The starting design is a 64-residue, two-helix minibinder against Hin recombinase from an unclassified Rhodococcus, possibly just one domain of that protein. Its second helix lies across the target's strands, loops and a helix, while its first makes a smaller contact.

Target: MATLEHPAPPPKTSRACPSCGHEPATRSEAAHQRADLAVSWLYLDSEVPGVIIARHHCRSCQPEEPAVDVACTVCGDGPILVGELAIGAATNSAPPEPVQRWLTEEGWQMEPTLLCPDHA

Starting design: QYNDYEVLAELIRFLIELIEYLIELLKENEASGGEDFAIDADILSTKKSIRFLIQEIIAFIKQQ

Predicted starting complex, target first:
Amino acid sequence: MATLEHPAPPPKTSRACPSCGHEPATRSEAAHQRADLAVSWLYLDSEVPGVIIARHHCRSCQPEEPAVDVACTVCGDGPILVGELAIGAATNSAPPEPVQRWLTEEGWQMEPTLLCPDHA
Amino acid sequence: QYNDYEVLAELIRFLIELIEYLIELLKENEASGGEDFAIDADILSTKKSIRFLIQEIIAFIKQQ
């Protein structure tokens, strides 16, 4: 039994979508889904004021709501804001305060320009 | 090493497919006047997926 403490090699399978459970059927679909799932979609928590929920969606469960890009000035990487966060960002031409906190905690530089952790 | 060229070729083919998909989304967005939330979200996500794949290709090349 002690031999089971050593971790097994990581599996080569793609993961099911954490939001809707979609399982990719082909190697090509699995590669597409892995790329899609790398994106963080940020929602405002409806229950706790000022709290951000980060979700990951496959192609089949992406939101059909207002969405605004948050993009590193150098490379374009970043999360997508959804719903109230998107509307707020568009209205003020700036990320809402909860999003600024989330970005800062993730290692982003906000001033003088928006940079992801790799370029901050 | 024999498989390295095949892996790179598949990554590049996938990148081309995503870029072609993005071009079609942009045309559809223009045709709809930019009023479709689902098309907008799909454009943003596809751009991020393209970026992710470019980073995967760069990482693969650096392993060589």

All structures and binding effects here are predictions, and none has been measured. Changes are always in the binder, and the residues they touch are the target's. Each mutant is compared with the parent sequence, the best design so far.

We begin with F37L+T46W+F52M. Phe37 rests on Glu64, Glu65 and Pro66, Thr46 hydrogen-bonds to Arg59, and Phe52 covers Arg34, Ala35 and Ala38. The prediction: a far worse binder. No reliable pose emerges; losing two rings and adding bulk at position 46 could each contribute.

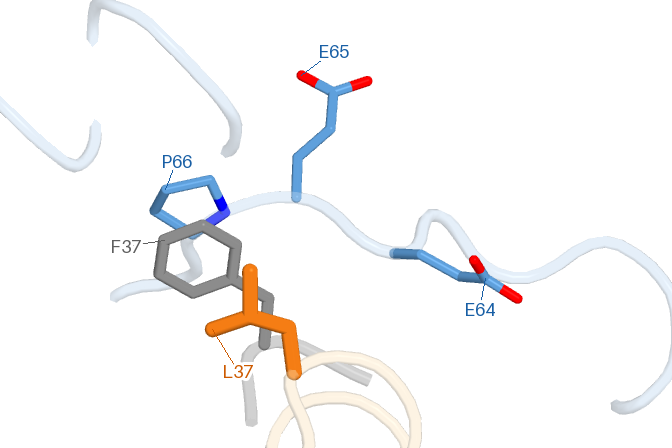
F37L beside target Glu64, Glu65 and Pro66, with the old side chain gray, the new one orange and the target's residues blue. Dashes in these pictures mark polar contacts in a single prediction; some don't hold up in repeat predictions, and the text doesn't count them.

E10R+D42N+K48E alters three charges. Glu10 grazes Arg27, and Asp42 pairs with Arg59. Lys48 pairs with Asp69, packs against Val39, Gly78 and Ile80, and hydrogen-bonds to the backbone of Val70, Gly76 and Gly78. Should these changes be adopted, the target is expected to be held far more weakly. The pose is uncertain, but a glutamate would plausibly be repelled where lysine's amine fits.

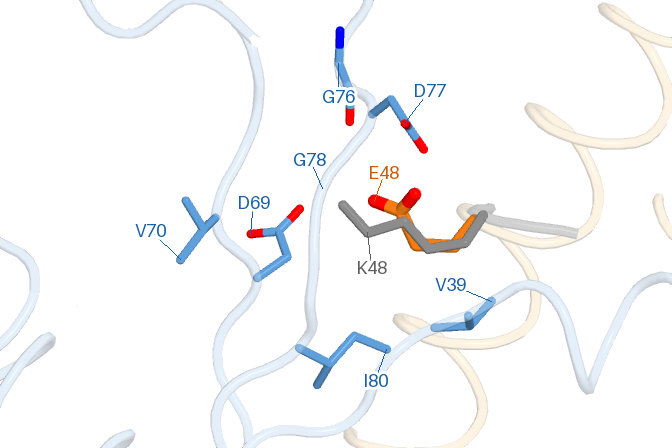
K48E among target Val39, Asp69, Val70, Gly76, Asp77, Gly78 and Ile80.

F37M+K48M+R51F replaces the ring on Pro66, the lysine at Asp69, and Arg51, which touches Gly76 and hydrogen-bonds to the Cys75 backbone. If the binder takes this on, its predicted engagement is severely impaired. No dependable pose remains. Methionine mimics lysine's greasy stem but not its charged tip, which may matter here.

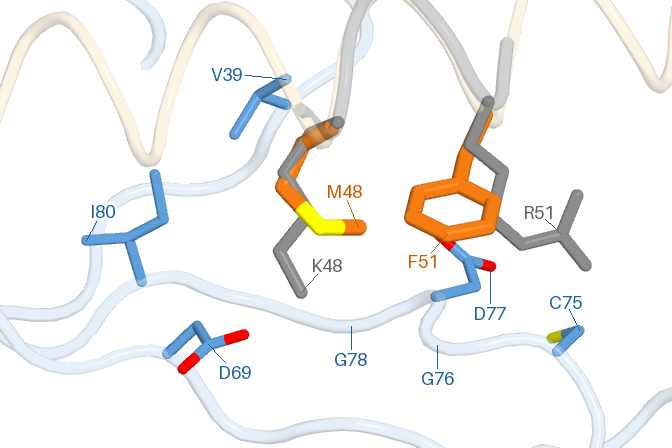
K48M and R51F near target Asp69 and the Cys75 to Gly78 loop.

F14K+F37W+F52M exchanges three phenylalanines: Phe14 on Ala31, His32 and Ala35, Phe37 at Pro66, and Phe52 at Ala38. Engineered into the parent sequence, it greatly loosens modelled binding. With three packing sites disturbed and no trustworthy pose, we cannot apportion blame.

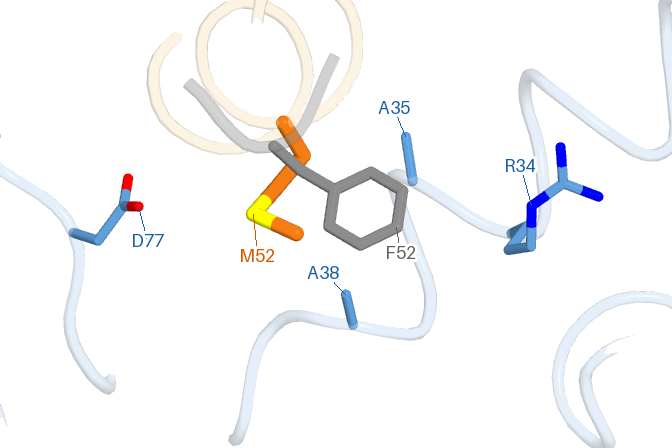
F52M beside target Arg34, Ala35, Ala38 and Asp77.

E6D+S32N+I39L involves residues with no lasting target contact. Computed affinity turns out essentially unchanged. The replacements also stay clear of the target, probably explaining the tolerance.

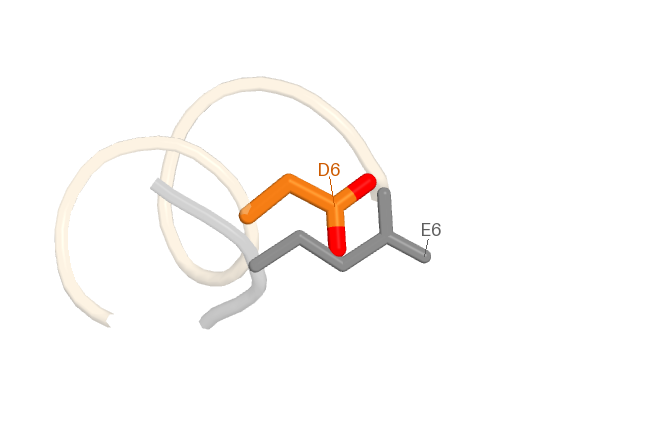
E6D, with no target residue near enough to draw.

E10R+F14N+E56I alters the glutamate near Arg27, the ring on the target's helix, and Glu56, which pairs with Arg34. The prediction: no real change in binding. Arg10 lies against Arg27 despite their like charges, Asn14 makes a backbone hydrogen bond with His32, and Ile56 loses contact. Binder Glu17 and Leu18 now reach Ser28 and His32 respectively, perhaps compensating.

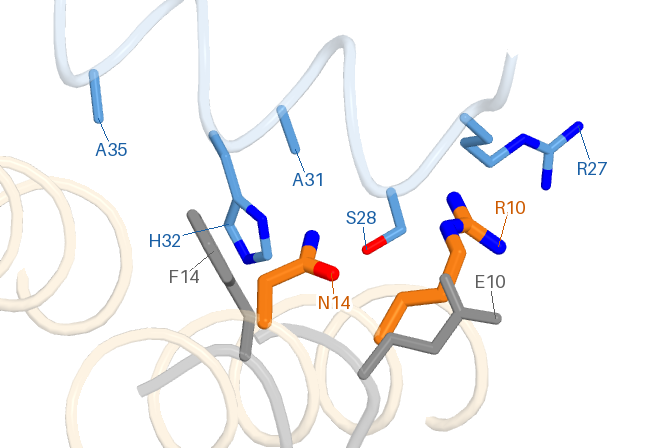
F14N and E10R by target Arg27, Ser28, Ala31, His32 and Ala35.

In Y21F+R51Y+F52I, Tyr21 skims Arg59, Arg51 holds the Cys75 backbone, and Phe52 spans the target's helix. With these adopted, the target is predicted to be held more weakly. Phe21 packs on Arg59, but Tyr51 keeps only Gly76 and Ile52 only Ala38, and binder Ser49 loses its bond to Asp36. These losses seem to outweigh the gain.

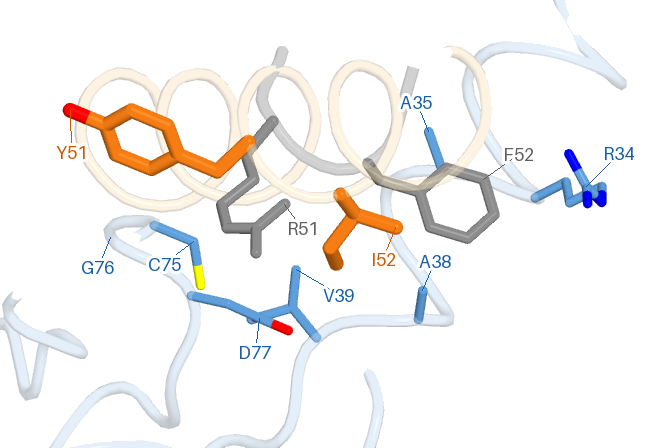
R51Y and F52I near target Arg34, Ala35, Ala38, Cys75 and Gly76.

E17K+S49T+E56Q changes Glu17, which brushes Ser28 and His32, Ser49, which touches Ala35 and hydrogen-bonds to Asp36, and Glu56, the partner of Arg34. Modelled engagement is impaired. Thr49 keeps serine's contacts, Lys17 only grazes His32, and Gln56 loses the salt bridge. That loss was tolerated earlier, so the contacts leave the decline unexplained.

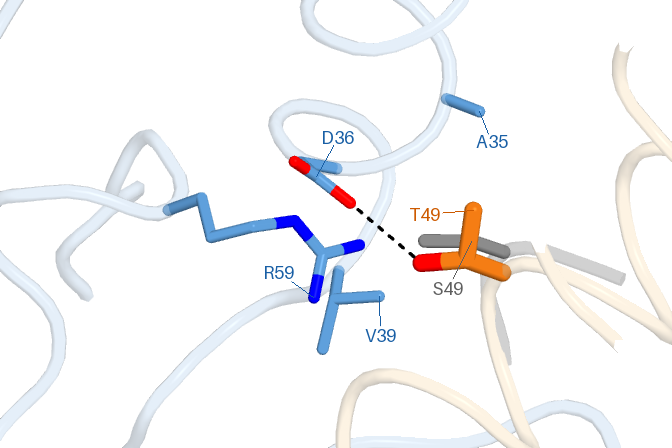
S49T beside target Ala35, Asp36, Val39 and Arg59.

A38D+S49W+F52Q replaces the binder's Ala38, against Glu64, along with Ser49 at Asp36 and Phe52 on the target's helix. It sharply loosens predicted binding, leaving no credible pose. An acid beside Glu64, a crowded tryptophan and lost nonpolar packing are all possible causes.

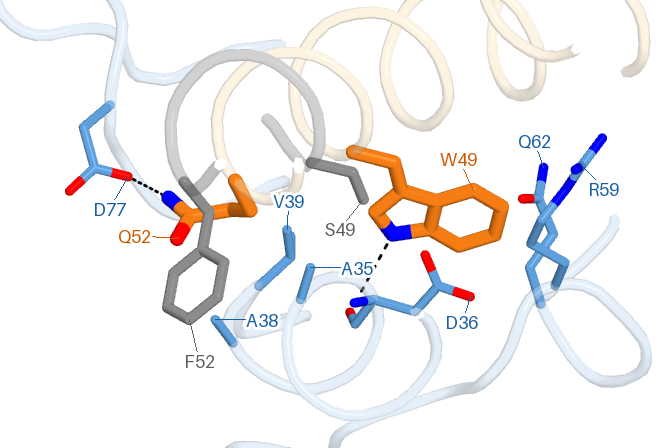
S49W and F52Q near target Ala35, Asp36, Ala38 and Val39.

In N3D+V7E+S45A, Asn3 and Val7 make no regular contact, while Ser45 sits on Trp41 and hydrogen-bonds to Gln62. Computed affinity turns out higher. Ala45 keeps the Trp41 contact, the new acids stay free, and the Ser45–Gln62 and Ser49–Asp36 bonds disappear. Alanine favors helices and may suit the tryptophan face, though the acids could also help. This mutant becomes the parent sequence.

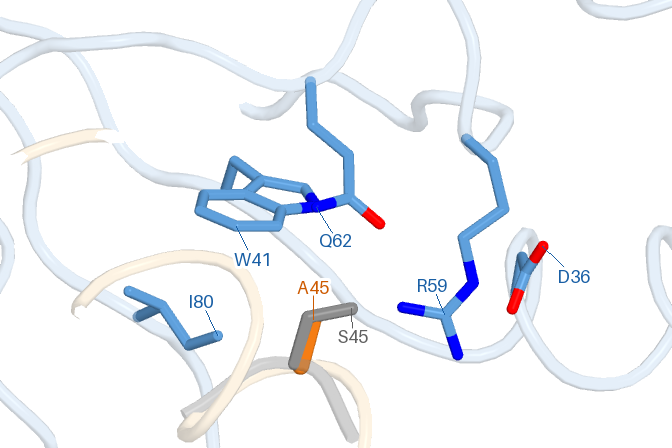
S45A among target Asp36, Trp41, Arg59, Gln62 and Ile80.

D3E+F14N+E56I changes the free Asp3, Phe14 on the target's helix, and Glu56 at Arg34. The prediction: about the same binding. Asn14 again makes a backbone bond with His32, Ile56 merely brushes Arg34, and binder Glu17 and Leu18 gain contacts. Both the ring and the salt bridge appear replaceable.

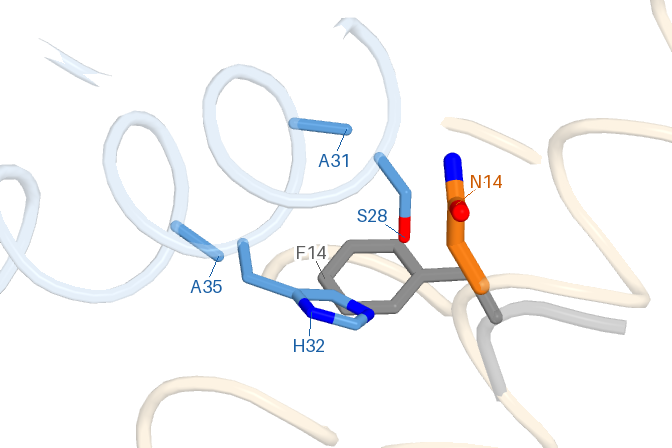
F14N beside target Ser28, Ala31, His32 and Ala35.

D3E+F14M+F52M revisits Asp3 and Phe14, together with Phe52, now on Ala35 and Ala38. Should it be adopted, the target is expected to be held much more weakly. Met14 keeps only Ala31, and Met52 only Ala38. Since positions 3 and 14 have tolerated change, suspicion falls on losing the broad ring at 52.

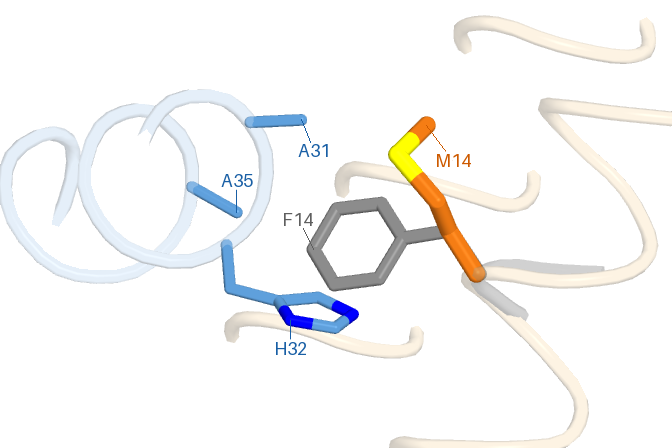
F14M beside target Ala31, His32 and Ala35.

A41W+T46D+R51Y alters the binder's Ala41, against the target's Trp41, plus Thr46, now only grazing Arg59, and Arg51 at Cys75 and Gly76. Predicted engagement is badly impaired, and no pose is convincing. Tryptophan may not fit alanine's space, though losing the arginine could also count.

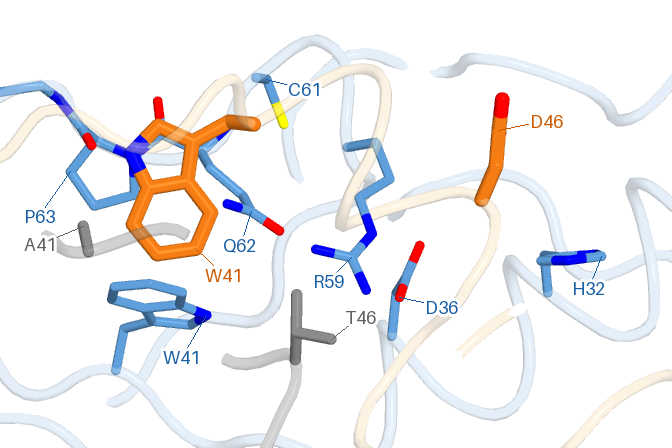
A41W and T46D, overlaid on the parent's pose, near target Asp36, Trp41, Arg59 and Gln62.

F14Y+F37Y+A45P changes Phe14 on the target's helix, Phe37 on Glu65 and Pro66, and Ala45 on Trp41. It loosens modelled binding. Tyr14 gains a hydrogen bond to Asp36 and Pro45 touches Trp41, Gln62 and Ile80, but Tyr37 keeps only Pro66. Binder Ala38, Ala41 and Asp42 lose their hold on Glu64, Trp41 and Arg59 respectively, suggesting that proline distorts the helix.

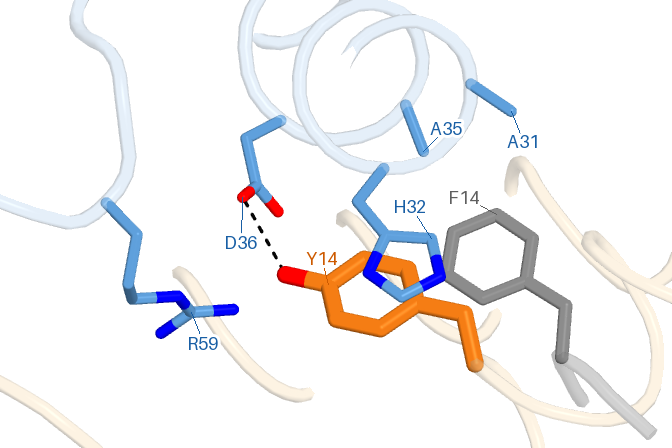
F14Y near target Ala31, His32, Ala35, Asp36 and Arg59.

In D3E+E10A+D42E, Asp3 and Glu10 are free, while Asp42 pairs with Arg59 and hydrogen-bonds to Gln62. Computed affinity turns out far lower. Glu42 keeps the salt bridge but loses Gln62. The longer side chain may fit poorly, but the contacts hardly explain so large a drop.

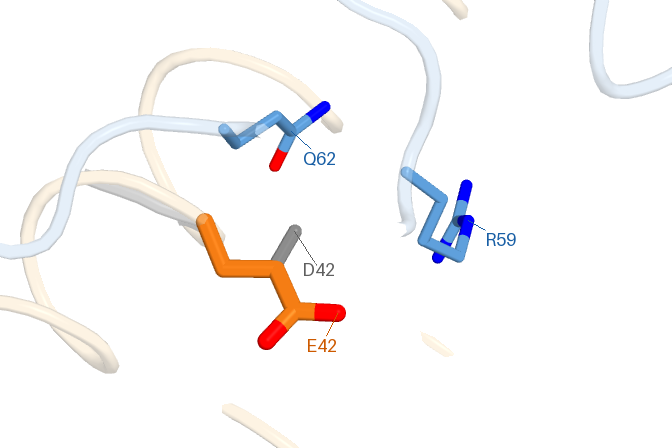
D42E beside target Arg59 and Gln62.

E10I+S32N+D42A changes the free Glu10 and Ser32, and Asp42 at Arg59 and Gln62. The prediction: a better binder. Ala42 only brushes Gln62, so the salt bridge is dispensable here. Ile10 packs on Arg27, binder Glu7 pairs with that arginine, and Phe14 shifts toward Arg27 and Ser28. The gain may come from this new cluster or from the smaller residue at 42. These changes join the parent sequence.

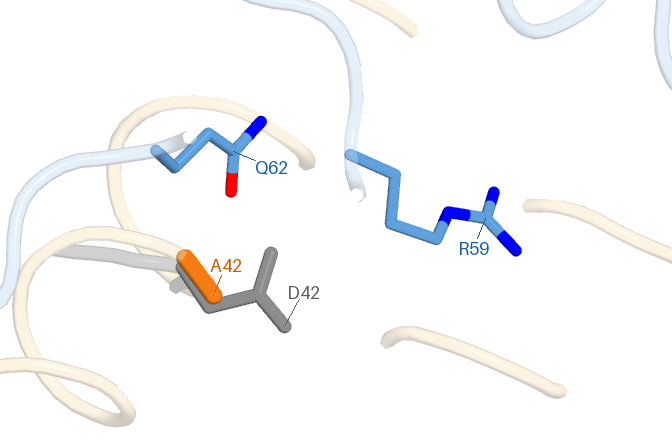
D42A beside target Arg59 and Gln62.

In E7D+S49M+R51S, Glu7 pairs with Arg27, Ser49 touches Ala35 and hydrogen-bonds to Asp36, and Arg51 lies on Gly76. With these adopted, the target is predicted to be held far more weakly. Asp7 loses Arg27, as do binder Ile10 and Phe14. Met49 packs without hydrogen bonding, and Ser51 just grazes Cys75. Shorter reach and a lost hydroxyl at 49 probably both cost.

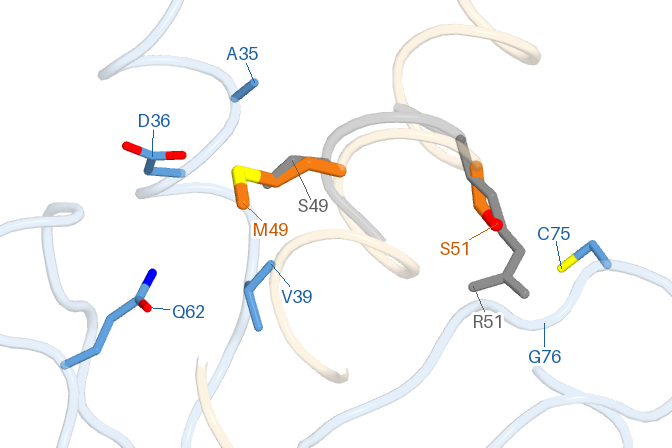
S49M and R51S near target Ala35, Asp36, Cys75 and Gly76.

The best design carries N3D+V7E+E10I+S32N+D42A+S45A. It is predicted to bind far better than the start, with a confidently modelled interface.

Final design: QYDDYEELAILIRFLIELIEYLIELLKENEANGGEDFAIDAAILATKKSIRFLIQEIIAFIKQQ

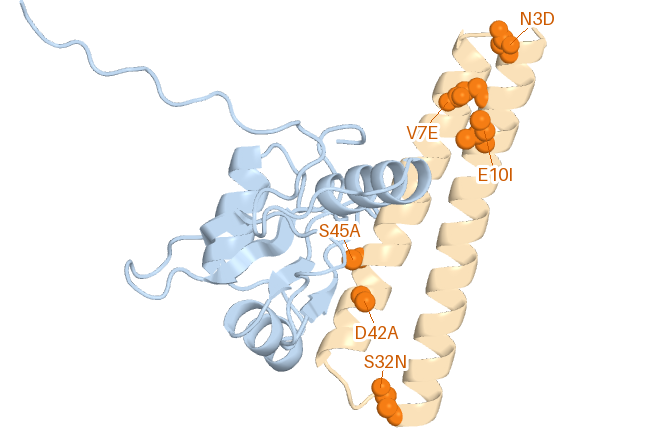
The final complex, target pale blue and binder pale orange, with side chains that differ from the start as orange spheres.

What does this target want? Since changes came in groups, individual roles remain inferences. The predictions favor a second helix with Lys48 reaching the target's Asp69 and nearby backbone, and Leu44, never varied, against Ala67 to Asp69 and Ile80. They favor phenylalanine at 37, on the Pro66 loop, and at 52, over Ala35 and Ala38, with Arg51 along Gly76. Small side chains suit the close approaches: alanine at binder positions 38, 41, 42 and 45, and serine at 49 for Asp36.

On the first helix, they favor an acid at 7 and nonpolar packing at 10 around the target's Arg27. Position 14 is more forgiving, and salt bridges to Arg34 and Arg59 appear optional. They argue against removing the positive charge at 48, replacing Phe37, Arg51 or Phe52, enlarging the small residues, or putting proline in the binding helix.